# Designing an antibody Fv against a YgiT-type zinc finger protein

The binder covers a mixed surface on a bacterial YgiT-type zinc finger domain-containing protein: loops rich in cysteine and histidine, strands bearing acidic side chains, and a largely hydrophobic patch where a strand meets a helix.

Target: MFRCHVCGKAESREERISEVFDIDGRPVQVEQIPATVCLHCGEAVFSRDTTERVRRMVHGEAKPIKSIQMDVFAYR

Starting design: VH: QVQLQESGPGLVKPSQTLSLTCSFSGFSFSNLGVIVGWIRQPSGKGLEWLAHIKLWVANVYNPSLKSRLTISKDTSKNQVSLKITSVTAADTAVYFCAHIIYYYEAFAYWGQGTLVTVSS VL: DIQMTQSTSSLSASVGDRVTITCRASQSISNYLNWYQQKPGKAVKLLIYYANKLHSGVPSRFSGSGSGTDYTLTISSLQQEDFATYFCQQGYSSSFTFGQGTKLEIK

Modelled complex:
């Protein structure tokens, strides 16, 4: 079923990966993204459906579960 | 059958902008885990990583060159491009693009390279 | 930046020899160390990733070892096609760096 496009091995694990994306300087964190990870080479494969869902989230087409604030200081 | 191929101008004059395109197959941006990078090698010299890109994450640049580099992508064509501004003779090199493994960050498959010469 | 040093720039050997090429990082890189082979006019090939994992299609005479700051590539019985330049690269930091290369020449 799984065959890594990089190394050709079939051994994999399912993993939930969190990533911080950056859209025009605006950070968006998506947690627990499902991926298949090759046990031999470490390549991560996100399905086409998963990739499309993440695209919608990071471009503001879905509602976030929470927002956090970040203090920004200018050196004076 | 992962394959990558570089395309570039061959000859560029000093102070101009060098533009490169990497076309690839055997993987695509339908997988957000895809990472593509650029590496260069001056004649008889070592390898220097320039930049890499993946979907919707801040691009990563070699700090010594960052002010002159722009990496970009065209996801519909499975292409990645690199621009280097204000070139000098020091930018004369063979330029490679490569597929980078997500976790171990090894350059798994490389293009054959394209020579760019910066000359008056 | 993490500097990668290959102390030997050129090495002469004969077919059948056991060859060892070394690479040192300026700080610990936790086995995020990869090895490449380059021949003139050819695409660069990944040989070893994560210090000791053999990439697909690479002959078993190639092996990697090491930890921390010190890593080695070993060719157990050198073949005619192994005469090339070998580079190490760290993938520990997001600012990737390569060693300057070790050219392996026929004696």
């Amino acid at each position: 079923m799984f065959r890594c496009h990089v190394c050709g091995k079939a051994e994999s694990r399912e993993e939930r990966i969190s990533e911080v994306f950056d859209i025009d300087g605006r950070p968006v964190q998506v947690e627990q993204i499902p991926a298949t990870v090759c046990l031999h080479c470490g390549e991560a494969v996100f399905s086409r459906d998963t990739t499309e869902r993440v695209r919608r989230m990071v471009h503001g087409e879905a509602k976030p579960i929470k927002s956090i604030q970040m203090d920004v200081f200018a050196y004076r | 059958q992962v394959q990558l191929q570089e395309s570039g101008p061959g000859l560029v004059k000093p102070s101009q902008t060098l533009s490169l395109t990497c076309s690839f197959s055997g993987f695509s941006f339908s997988n957000l885990g895809v990472i593509v990078g650029w590496i260069r090698q001056p004649s008889g010299k070592g390898l220097e990583w320039l930049a890499h890109i993946k979907l919707w994450v801040a691009n990563v640049y070699n700090p010594s060159l960052k002010s002159r580099l722009t990496i970009s992508k065209d996801t519909s064509k499975n292409q990645v491009s690199l621009k280097i501004t204000s070139v000098t003779a020091a930018d004369t090199a063979v330029y490679f693009c490569a597929h980078i493994i997500y976790y171990y960050e090894a350059f798994a498959y490389w293009g054959q390279g394209t020579l760019v010469t910066v000359s008056s | 930046d993490i500097q990668m040093t290959q102390s030997t720039s050129s090495l002469s050997a004969s077919v059948g020899d056991r060859v060892t090429i070394t690479c040192r990082a300026s700080q610990s890189i936790s086995n995020y160390l990869n090895w490449y082979q380059q021949k003139p006019g050819k695409a660069v090939k990944l040989l070893i990733y994560y210090a000791n994992k053999l990439h697909s299609g690479v002959p078993s005479r190639f092996s990697g070892s090491g930890s921390g700051t010190d890593y080695t590539l070993t060719i157990s019985s050198l073949q005619q096609e192994d005469f090339a330049t070998y580079f190490c690269q760290q993938g520990y930091s997001s600012s990737f760096t390569f060693g300057q290369g070790t050219k392996l020449e026929i004696k």

All structures and outcomes here are computed predictions, not measurements. Binder residues are marked heavy or light and numbered sequentially along each chain, without an antibody numbering scheme. Each design is made from the running best, initially the starting design, and compared with it.

1. Heavy p.Gly33Gln/p.His99Met replaces a glycine that grazes target Ala44 and Phe46 and a histidine that hydrogen-bonds to target Glu43. The predicted effect is strongly negative. No reliable pose emerges; crowding by glutamine or loss of the histidine's bond could be responsible.

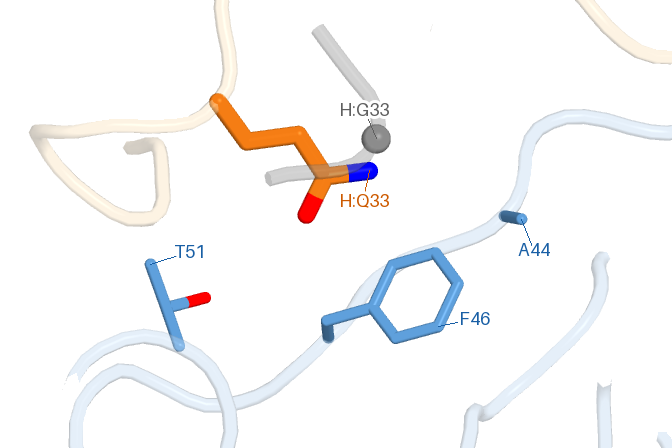
Heavy p.Gly33Gln is overlaid on the earlier pose, with the old side chain gray, the new one orange, and target Ala44, Phe46 and Thr51 blue. Only one of the repeated predictions is pictured each time, with dashes for its possible hydrogen bonds; the text counts only contacts that most of the models share.

2. Heavy p.Val57His changes a CDR-H2 residue resting on target Phe21. Predicted binding is about the same, and the swap is set aside. Histidine keeps that contact and hydrogen-bonds to target Glu19 and the Val20 backbone, but heavy Ile101 loses packing elsewhere, perhaps offsetting the gain.

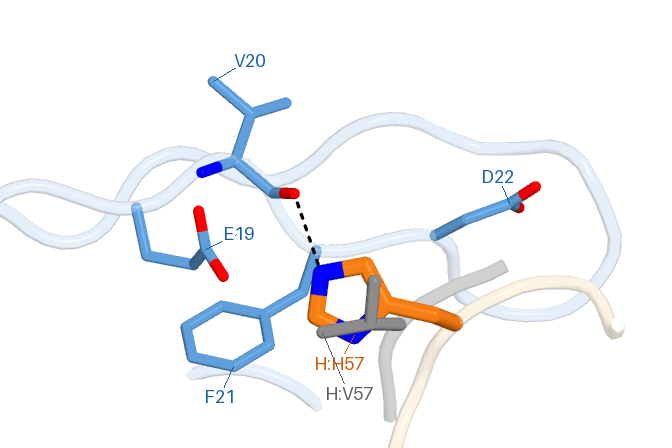
Heavy p.Val57His is shown with target Glu19, Val20, Phe21 and Asp22.

3. Heavy p.Leu55Met/light p.Tyr49Ala alters a leucine brushing target Phe21 and Thr51, and a framework tyrosine that lies against target His40 and Cys41 and bonds to their backbone. The pair is expected to hurt. Methionine stays peripheral, while alanine loses the tyrosine's contacts, the likelier cause. Heavy Tyr102 also loses its bond to target Glu19.

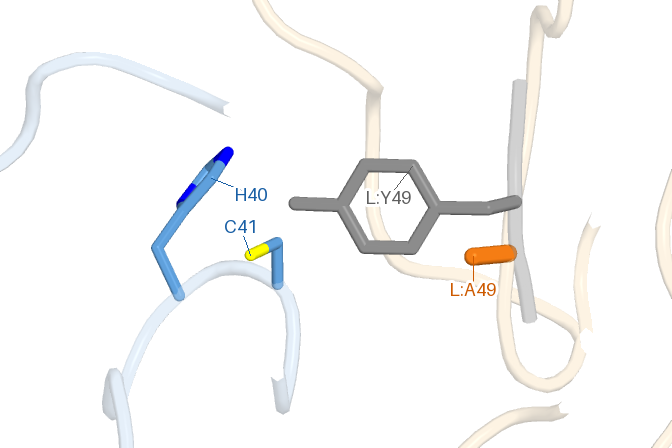
Light p.Tyr49Ala is shown with target His40 and Cys41.

4. Heavy p.Ile100Leu/p.Tyr102Trp changes CDR-H3. The isoleucine only skims target Glu43, whereas the tyrosine contacts target Glu43 and Ala44 and hydrogen-bonds to Glu19. This design is far less likely to bind, by the model. Its placement is uncertain; tryptophan may be too bulky, though the leucine could also disturb the loop.

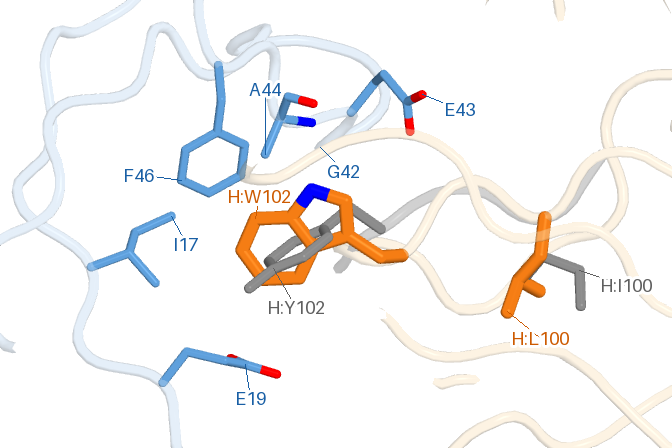
Heavy p.Ile100Leu/p.Tyr102Trp is overlaid on the earlier pose near target Glu19, Glu43 and Ala44.

5. Light p.Asn52Ser changes a CDR-L2 residue with no consistent target contact. The swap is predicted to weaken binding. Serine makes no lasting contact either, and although heavy Tyr103 loses packing against target Glu15, the contacts offer no clear explanation.

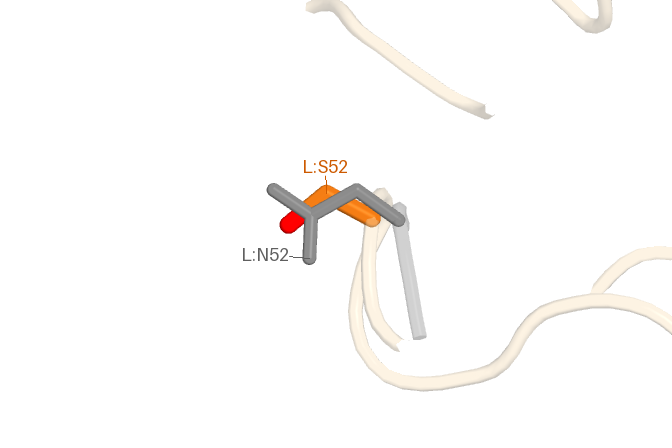
Light p.Asn52Ser is shown with no target residue close enough to draw.

6. Heavy p.Val57His/light p.Lys53Arg replaces the valine on target Phe21 and a lysine grazing target His40. The predicted effect is positive, and this becomes the running best. Both positions keep much the same contacts. Since the histidine alone was neutral in design 2, arginine appears to make the difference, alone or with it, although the contacts do not show how.

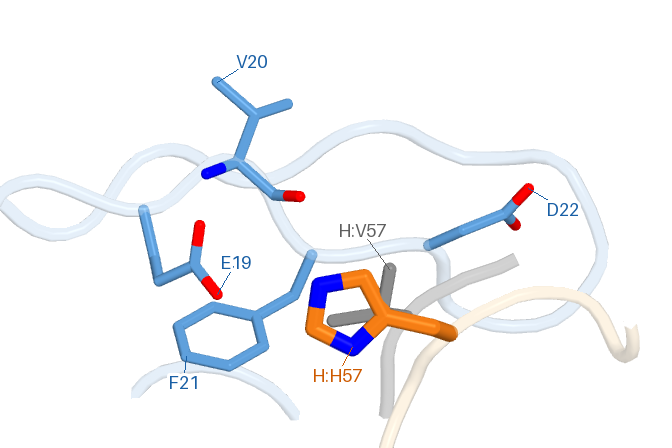
Heavy p.Val57His is shown beside target Glu19, Val20, Phe21 and Asp22.

7. Heavy p.Trp56Phe/p.Tyr103Arg alters two aromatics. The tryptophan spans target Phe21, Ile23 and the helix face from Thr51 to His59; the tyrosine hydrogen-bonds to target Glu15 and lies against Val37 and Gly42. Predicted binding hardly changes, and neither swap is kept. Phenylalanine covers the same target patch except Ile23, while arginine gives up target Val37 but forms a salt bridge with Glu15. Each may be a fair substitute, or their effects may cancel.

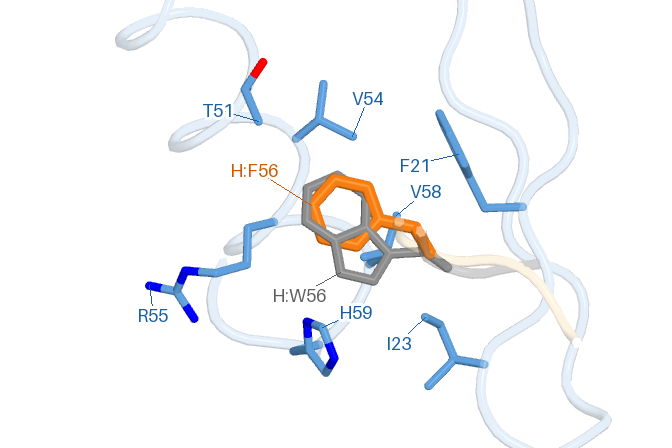
Heavy p.Trp56Phe is shown with target Phe21, Ile23, Val54 and Val58.

8. Heavy p.Trp56Phe/p.Ala58Pro changes the same tryptophan and an alanine just reaching target Asp22. The design is less likely to bind, by the model. Proline rests against target Asp22, phenylalanine loses target Thr51, and light Leu54 loses a backbone hydrogen bond to target His40. Proline may constrain CDR-H2 unfavorably, or the arginine in design 7 may have masked a cost of phenylalanine.

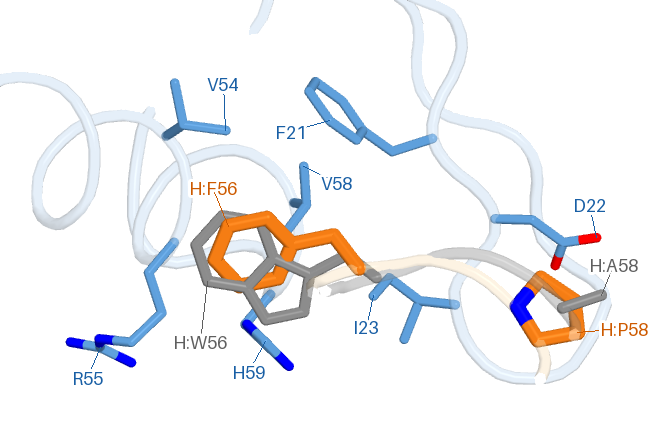
Heavy p.Trp56Phe/p.Ala58Pro is shown with target Phe21, Asp22, Ile23 and Val58.

9. Heavy p.Glu105Lys reverses the charge of a CDR-H3 residue with no persistent target contact. It is predicted to strengthen binding and is carried forward. Lysine also stays off the target, but light Arg53 gains a hydrogen bond to the target His40 backbone. A plausible reason is reduced repulsion, since CDR-H3 faces target Glu15, Glu19 and Glu43.

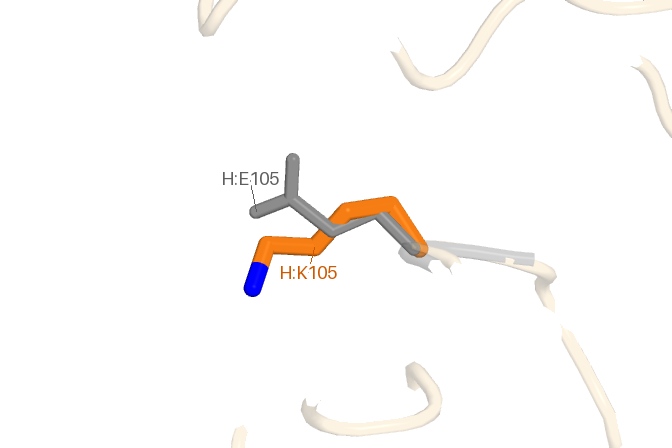
Heavy p.Glu105Lys is shown with no target residue within drawing range.

10. Heavy p.Trp56Lys/p.Ala108Val replaces the tryptophan on the hydrophobic patch and an alanine brushing target Val6. The pair is expected to hurt greatly. No dependable pose results. Lysine probably cannot replace a broad ring, particularly beside the positive target Arg55, though valine may contribute.

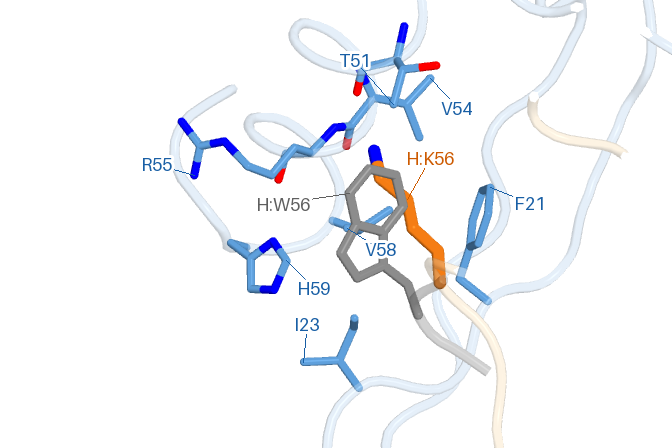
Heavy p.Trp56Lys is overlaid on the earlier pose near target Phe21, Val54, Arg55 and Val58.

11. Heavy p.Gly33Asp/p.Tyr104Leu changes the glycine near target Ala44 and Phe46 and a tyrosine lying on target Cys41 and Gly42. Binding is predicted to weaken sharply. The binder cannot be placed with confidence. Together with design 1, this suggests little room at heavy position 33, although neither design isolates it.

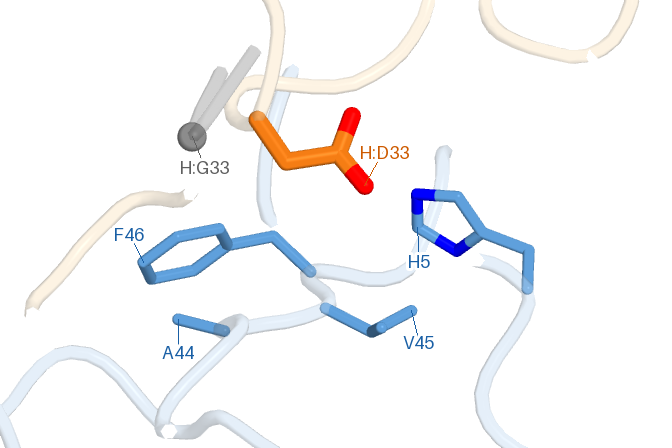
Heavy p.Gly33Asp is shown with target His5, Ala44, Val45 and Phe46.

12. Heavy p.Lys54Arg/p.Tyr104Phe alters that same tyrosine and a lysine that initially paired with target Glu19 but has no stable contact in the running best. The swaps are expected to help, and both are kept. Arginine forms a salt bridge with target Glu19 and phenylalanine preserves the tyrosine's packing, while heavy Trp56 loses target Ile23. The bridge, suited to arginine's broad guanidinium group, is the likelier benefit, but neither swap is tested alone.

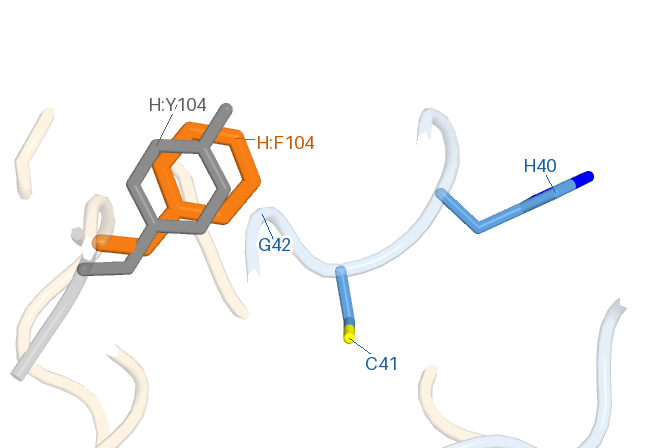
Heavy p.Tyr104Phe is shown with target His40, Cys41 and Gly42.

13. Heavy p.Trp56Val/p.Tyr102Leu replaces the tryptophan against the helix and the tyrosine that now touches target Ile17, Glu19, Glu43, Ala44 and Phe46. The predicted effect is large and negative. Valine retains only target Phe21, Arg55 and Val58, and leucine only target Phe46. Both positions lose their hydrogen bonds. These smaller aliphatic side chains probably leave their sites underfilled.

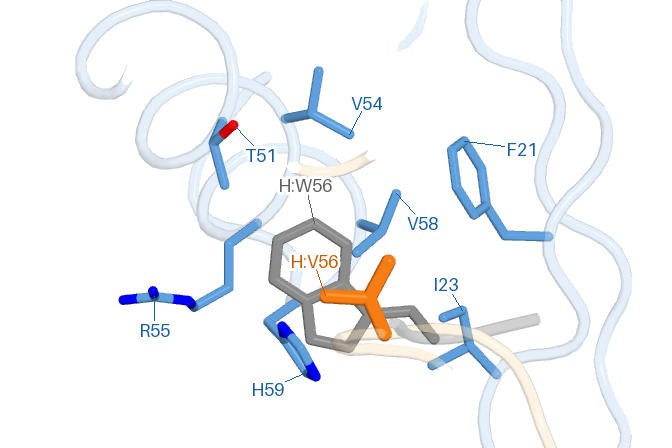
Heavy p.Trp56Val is shown with target Phe21, Arg55, Val58 and His59.

14. Heavy p.His57Val/p.Ile101Thr changes a histidine that touches target Phe21 and now bonds to Glu19, and an isoleucine against target Val6, Cys41 and Gly42. The model makes this design less likely to bind. Valine keeps only target Phe21, and threonine only target Val6. Valine and histidine were comparable in design 2, which points toward lost isoleucine packing, though the histidine may matter more by now.

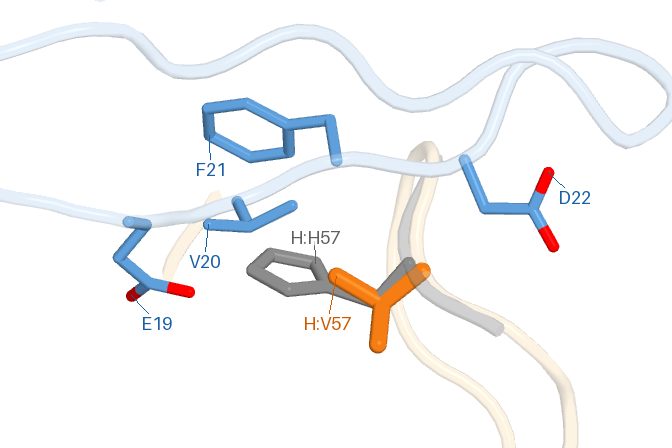
Heavy p.His57Val is shown with target Glu19, Val20, Phe21 and Asp22.

15. Heavy p.Leu32Trp/p.Trp56Ile alters a CDR-H1 leucine nestled among target Phe21, Phe46, Thr51 and Val54, and the tryptophan sharing that patch. Predicted binding is much weaker. The new tryptophan reaches target Glu19 and Ile33 but loses Val54. Isoleucine keeps only target Phe21, Val54 and Arg55, and the backbone bond to target Asp22 disappears. Bulk at heavy position 32 apparently cannot replace a ring at 56, and may itself be harmful.

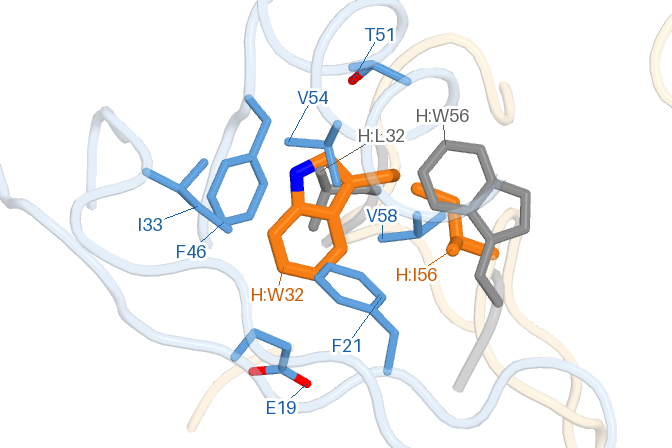
Heavy p.Leu32Trp/p.Trp56Ile is shown with target Phe21, Ile33, Phe46, Thr51 and Val54.

16. Heavy p.Gly26Asn/light p.His55Gly replaces a glycine skimming target His5 and a histidine resting on target Val6. The predicted effect is negative. Asparagine remains marginal, the new glycine loses the histidine's contact, and light Ser56 no longer bonds to the target Cys7 backbone. A looser fit of CDR-L2 is the probable cause.

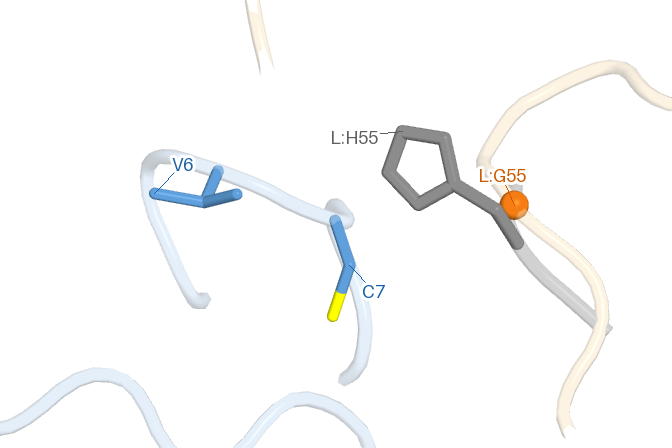
Light p.His55Gly is shown with target Val6 and Cys7.

17. Heavy p.Leu55Arg/p.Tyr102Phe changes the leucine near target Phe21 and Thr51 and the tyrosine bonded to target Glu19. The pair is predicted to weaken binding. Phenylalanine keeps the ring's packing but loses that bond, while arginine only grazes target Thr51. The missing hydroxyl is a reasonable explanation, though a new charge beside the hydrophobic patch could also be costly.

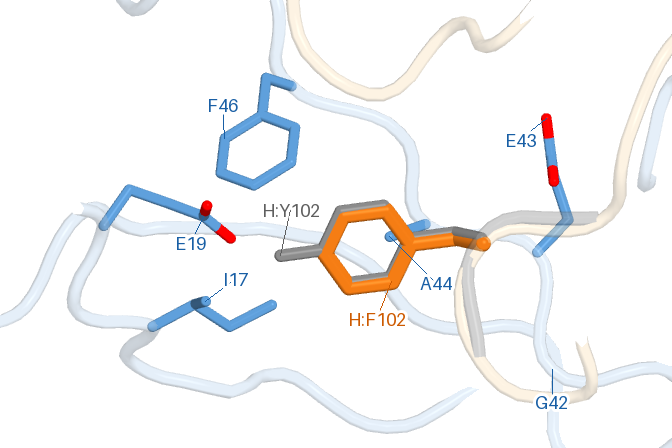
Heavy p.Tyr102Phe is shown with target Ile17, Glu19, Glu43, Ala44 and Phe46.

The overall best is design 12, which carries heavy p.Lys54Arg/p.Val57His/p.Tyr104Phe/p.Glu105Lys and light p.Lys53Arg. By the model, it is far more likely to bind than the starting design, and its interface is predicted with confidence.

Final design: VH: QVQLQESGPGLVKPSQTLSLTCSFSGFSFSNLGVIVGWIRQPSGKGLEWLAHIRLWHANVYNPSLKSRLTISKDTSKNQVSLKITSVTAADTAVYFCAHIIYYFKAFAYWGQGTLVTVSS VL: DIQMTQSTSSLSASVGDRVTITCRASQSISNYLNWYQQKPGKAVKLLIYYANRLHSGVPSRFSGSGSGTDYTLTISSLQQEDFATYFCQQGYSSSFTFGQGTKLEIK

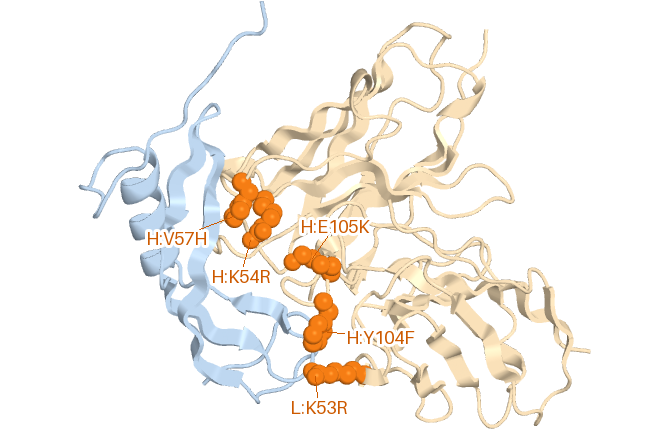
The final complex is shown with the target pale blue, the binder pale orange, and side chains that differ from the start as orange spheres.

On the target's hydrophobic patch around Phe21 and the helix, the predictions favor leucine at heavy 32 and an aromatic ring at heavy 56, with tryptophan the safer choice. Along the acidic surface, they favor hydrogen-bond donors and positive charge: heavy Arg54, His57 and Tyr102 meet target Glu19, heavy His99 meets target Glu43, and heavy Tyr103, or possibly arginine there, meets target Glu15. Lysine is preferred to glutamate at heavy 105 even without direct contact.

Against the target's cysteine-bearing loops, the predictions favor nonpolar packing from heavy Ile101 and a ring at heavy 104, supported by light Tyr49, Arg53, His55 and Ser56. They disfavor serine at light 52. On the less certain evidence of paired swaps, they also disfavor glutamine or aspartate at heavy 33, nonaromatic residues at heavy 56, proline at heavy 58, replacing heavy Tyr102, and trimming the light-chain side chains that touch the target's loops.